Biochemist: What are we starting with? I have this target, an RNA-binding protein from Piscirickettsiaceae: MALTIQQKKALRGLAHHLNPVIQIGAKGVTDALMDELNSTLDHHELIKIRINEGDREERKAIIEAVVNATGAELVQSIGKVFVLFRRNPEKKDSDFAQLR

And this nanobody, numbered sequentially along its chain: QVQLVESGGGLVQAGDSLRLSCAASGLTFSDYIMGWFRQAPGREREFVASINGDGSTTYGTDSVKGRFAISRDNAKNTMYLQMNSLKPEDTAVYYCAALDESIYTERKLYWGQGTQVTVSS

Structural biologist: The starting nanobody has no reliably predicted position on the target. All structures and outcomes here are computed predictions, not measurements. Each variant is compared with the parent, the best design so far.

Biochemist: Tell me if L99M+Y104E in the nanobody compromises binding.

Structural biologist: It doesn't; predicted binding strengthens, and this becomes the parent. A defined pose emerges, with M99 in CDR3 against target L14, L18, L46 and F96, a greasy patch suited to flexible methionine. E104 makes no lasting contact, but neither change is tested alone.

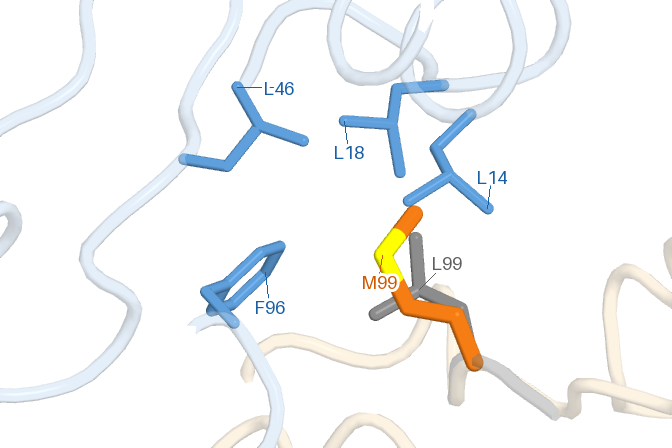
L99M by target L14, L18, L46 and F96, with the old side chain gray, the new orange and target residues blue. Dashes in these pictures mark polar contacts in a single prediction; the text counts only contacts that most of the models share.

Biochemist: Does R107Y, also in CDR3, lose or gain affinity?

Structural biologist: It loses much predicted affinity. R107 lies against target L18 and H44, hydrogen-bonds to the L46 backbone, and uses its own backbone to bond with H44 and K91. With tyrosine, the pose becomes uncertain.

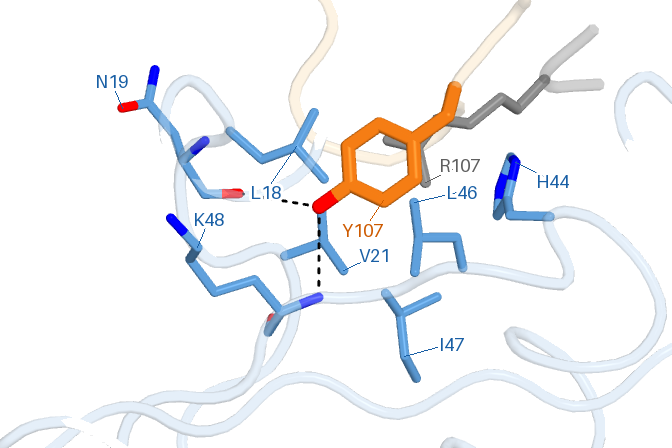
R107Y with target L18, H44 and L46.

Biochemist: If the parent acquires R107A, which way would binding move?

Structural biologist: Far downward, the prediction says, again without a dependable pose. Alanine cannot reach across to bond with the target's L46 backbone.

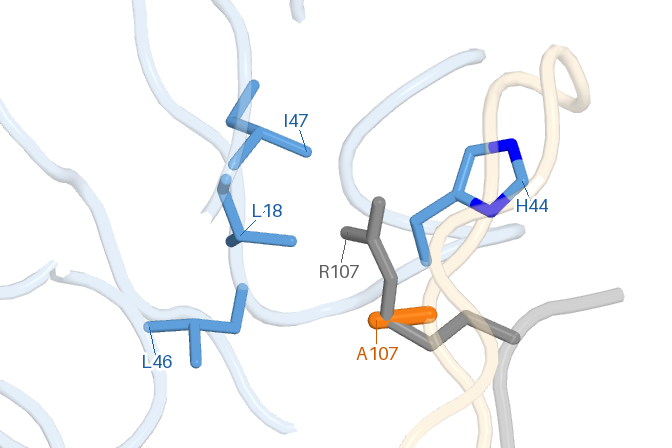
R107A laid onto the earlier design's pose, near target L18, H44 and L46.

Biochemist: Should I expect R107T to leave binding intact, or change it?

Structural biologist: Expect a change, much for the worse, with no settled pose. Threonine is polar but short, so arginine's reach probably matters along with its hydrogen bonding.

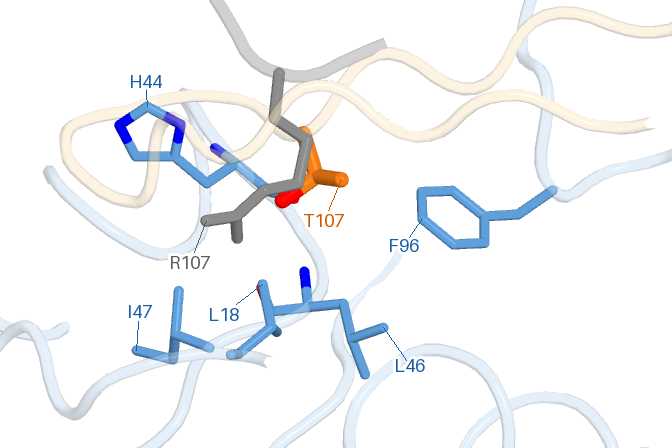
R107T laid onto the earlier design's pose, near target L18, H44 and L46.

Biochemist: Does T57S in CDR2 compromise binding?

Structural biologist: No, predicted binding strengthens greatly, making this the parent. Both residues only graze target H16 and H17. Elsewhere, nanobody Y59 gains contact with target G13 and H16, and E106 with target H43, while T58 eases off H16. Removing a methyl may let the nanobody settle differently; the local contacts don't explain the gain.

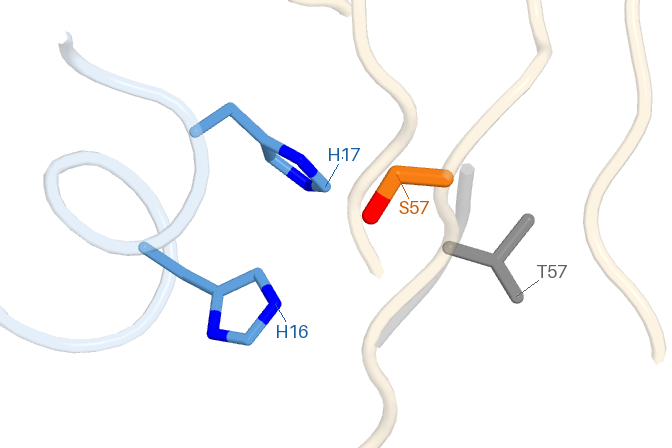
T57S beside target H16 and H17.

Biochemist: On this parent, does R107Y lose or gain affinity?

Structural biologist: It again loses heavily in the prediction. Tyrosine now rests against target L18 and H44 but makes none of arginine's hydrogen bonds. Nanobody I33 also leaves target L18, and M99 leaves L46. Packing alone seems insufficient here.

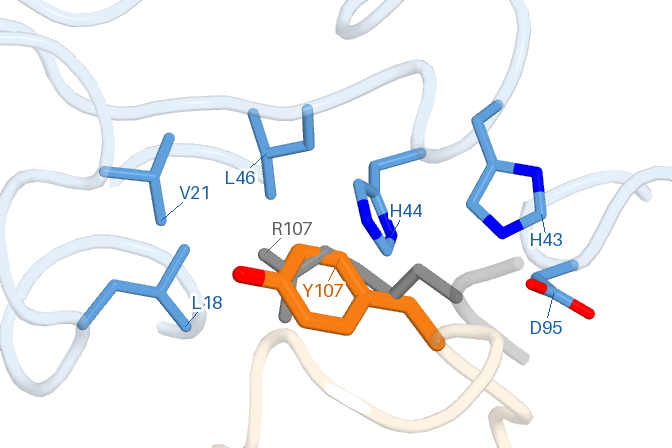
R107Y among target L18, H44 and L46.

Biochemist: Suppose the parent acquires L109I in CDR3. Where does binding go?

Structural biologist: Downward, most likely. Both isomers touch target L14, D95 and F96, so the contacts give no explanation. Isoleucine's branching near the backbone may fit less well.

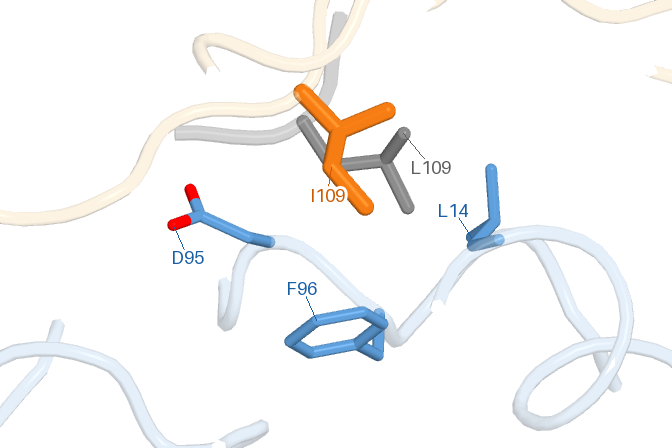
L109I with target L14, D95 and F96.

Biochemist: Should I expect N52L+R107N to leave binding intact?

Structural biologist: No, expect it to be far weaker, with no trustworthy pose. The pair replaces N52, which sits against target H17 from CDR2, and shortens the side chain at 107. Losing arginine could suffice, so leucine's share is unknown.

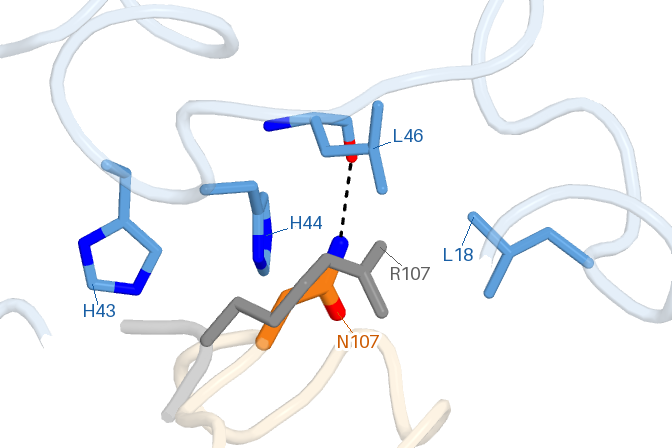
R107N near target L18, H43, H44 and L46.

Biochemist: Tell me if I51L+N52H compromises binding.

Structural biologist: Yes, predicted binding is badly compromised, and the pose is unresolved. In the parent, I51's backbone hydrogen-bonds to target H17, with N52 alongside. Either change might disturb that CDR2 arrangement.

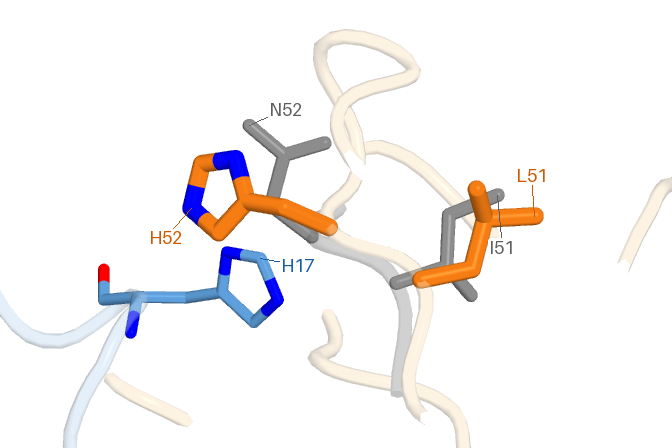
I51L+N52H beside target H17.

Biochemist: Does T58I+Y59P, in CDR2, lose or gain affinity?

Structural biologist: It loses a great deal of predicted affinity. I58 leans on target H16, but P59 gives up tyrosine's contacts with G13 and H16, and framework R45 loses its hydrogen bond to target Q98. Proline lacks both the aromatic face and a backbone NH, making it a plausible but unproven cause.

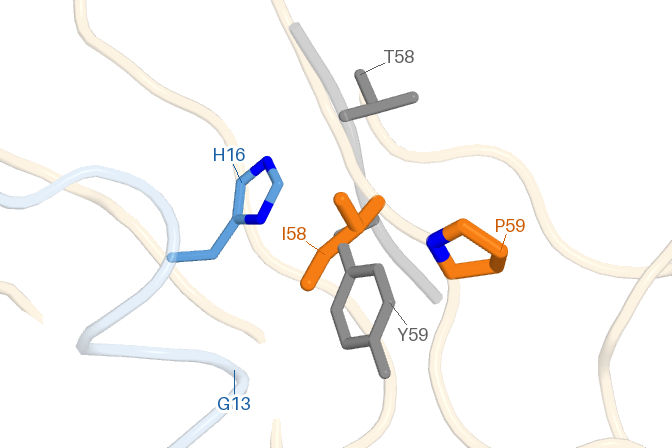
T58I+Y59P near target G13 and H16, with the old binder laid onto the new pose.

Biochemist: With R107Q, which direction would binding move?

Structural biologist: Downward in the prediction, though less steeply than with the other replacements. Glutamine merely brushes target D95, abandoning arginine's contacts. Nanobody K108 picks up target H44, but M99 loses L46 and F96, and R45 loses Q98. A long, neutral polar chain apparently cannot replace arginine.

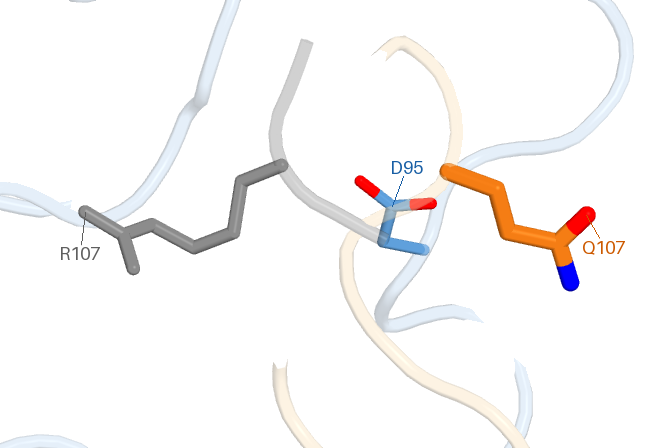
R107Q near target D95, with the old binder laid onto the new pose.

Biochemist: Should I expect Y59N+L109Y to preserve binding or change it?

Structural biologist: Change it for the worse, as modelled. N59 keeps target H16 but loses G13. Y109 keeps target F96 and bonds to the H44 backbone, but loses L14 and D95. Nanobody R45's bond to Q98 also goes. The new hydrogen bond seemingly cannot repay these losses.

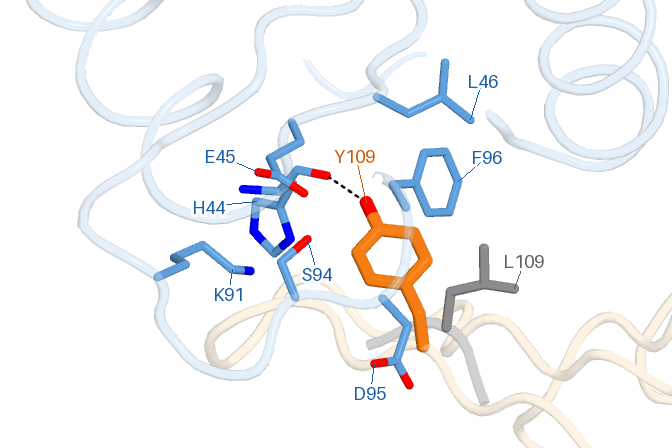
L109Y with target H44, D95 and F96.

Biochemist: Does N52Y+K108Y compromise binding?

Structural biologist: Yes, severely in the prediction, leaving no clear placement. N52 touches target H17, whereas K108 in CDR3 only skims target D95. A large ring might crowd H17, but the two effects can't be separated.

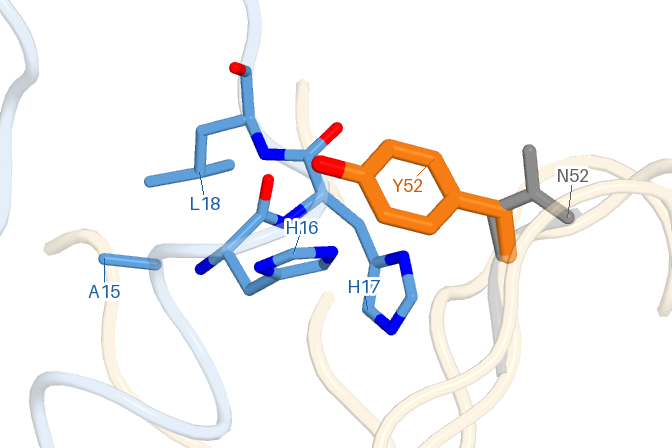
N52Y laid onto the earlier design's pose, near target H16, H17 and L18.

Biochemist: Does I33T+N52Q lose or gain affinity?

Structural biologist: Neither; predicted affinity is about level, and the parent stays. In CDR1, I33's packing against target H17 and L18 gives way to threonine's faint contact with L14 and H17. Q52 retains H17, and nanobody S57 gains a hydrogen bond to it. Keeping an amide at 52 may explain the tolerance.

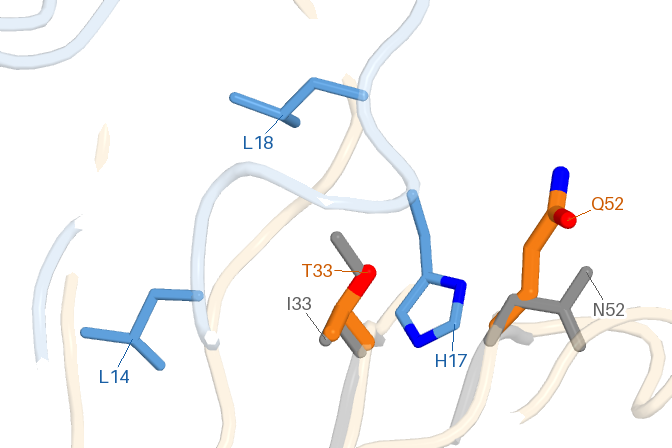
I33T+N52Q with target L14, H17 and L18.

Biochemist: If the parent acquires I103Y in CDR3, where does binding move?

Structural biologist: Upward, most likely, and this becomes the parent. Isoleucine hardly reaches target H44. Tyrosine nestles against target L18, V21, H44 and I47 and hydrogen-bonds to the N19 and K48 backbones, while its own backbone bonds to H44. Nanobody R107 also gains target F96. A ring with a polar tip seems well matched to this greasy site edged by backbone.

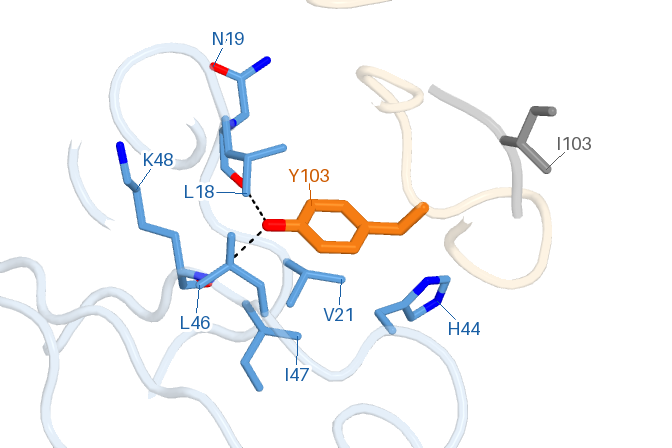
I103Y among target L18, N19, V21, H44, I47 and K48, with the old binder laid onto the new pose.

Biochemist: Should I expect L109A to leave binding intact?

Structural biologist: Expect it to weaken. Alanine still touches target D95 but loses L14, F96 and a backbone hydrogen bond to D95. Nanobody R107 loses F96, and R45 its bond to Q98. With isoleucine also poorer, leucine's size and shape both appear to count.

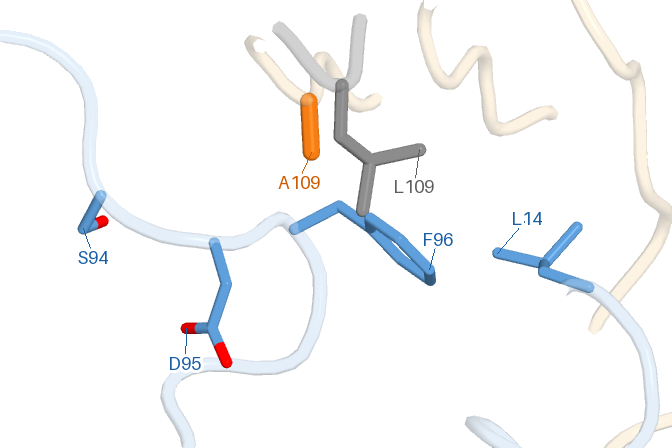
L109A near target L14, D95 and F96.

Biochemist: Tell me if T58A+E106P compromises binding.

Structural biologist: It doesn't; predicted binding improves, and both changes are kept. Position 58 stays marginal, with alanine just grazing target H17. P106 retains target H43 while giving up glutamate's salt bridge to K91. Nanobody L109 leaves target L14 but gains S94 and backbone-to-backbone bonds with D93 and D95. Proline may stiffen CDR3 helpfully, though its contribution isn't isolated.

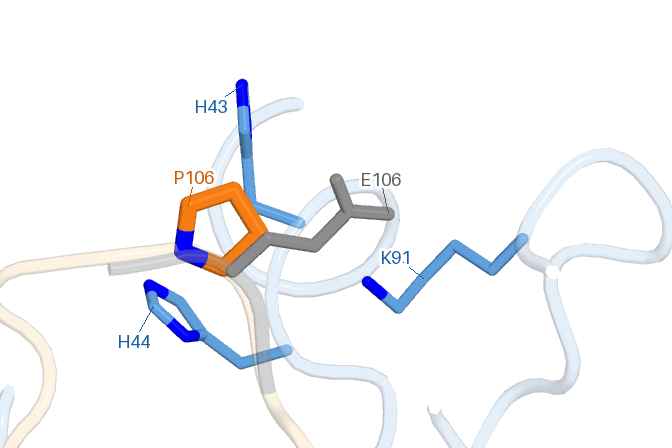
E106P with target H43, H44 and K91.

Biochemist: Which design is best overall?

Structural biologist: That one, carrying T57S+T58A+L99M+I103Y+Y104E+E106P. It has a confidently modelled interface and far better predicted binding than the start: QVQLVESGGGLVQAGDSLRLSCAASGLTFSDYIMGWFRQAPGREREFVASINGDGSSAYGTDSVKGRFAISRDNAKNTMYLQMNSLKPEDTAVYYCAAMDESYETPRKLYWGQGTQVTVSS

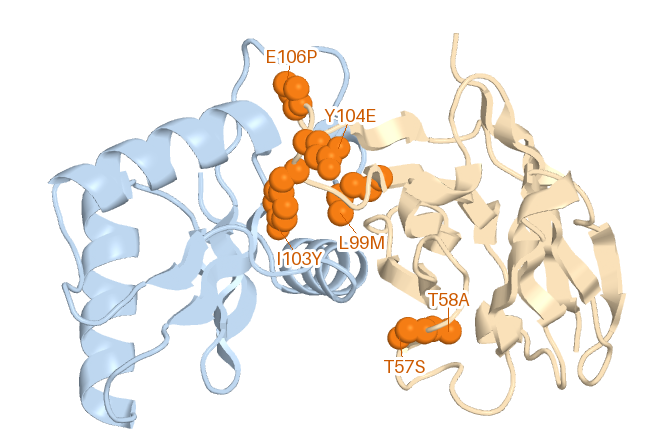
The final complex, target pale blue and binder pale orange, with side chains that differ from the start as orange spheres.

Biochemist: What does this target want from a binder?

Structural biologist: The predictions favor a CDR3 combining nonpolar packing with hydrogen bonds to the target's backbone. That means arginine at 107, reaching target H44 and L46; tyrosine at 103, by target V21 and I47; and leucine at 109, against target F96. Methionine at 99, over target L14, L18 and L46, and proline at 106, against H43, belong to favored pairs of changes.

Around target G13, H16 and H17, they favor serine at 57 and, more tentatively, tyrosine at 59 and an amide at 52. The framework contributes too, though untested: F37 and F47 cover target A10, E44 bonds to T4, R45 to Q98, and W111 lies against D95, Q98 and the target's L99.

They argue against replacing R107 or shrinking or reshaping L109. Proline at 59 and leucine or rings at 52 also look risky, although each appears only alongside another change.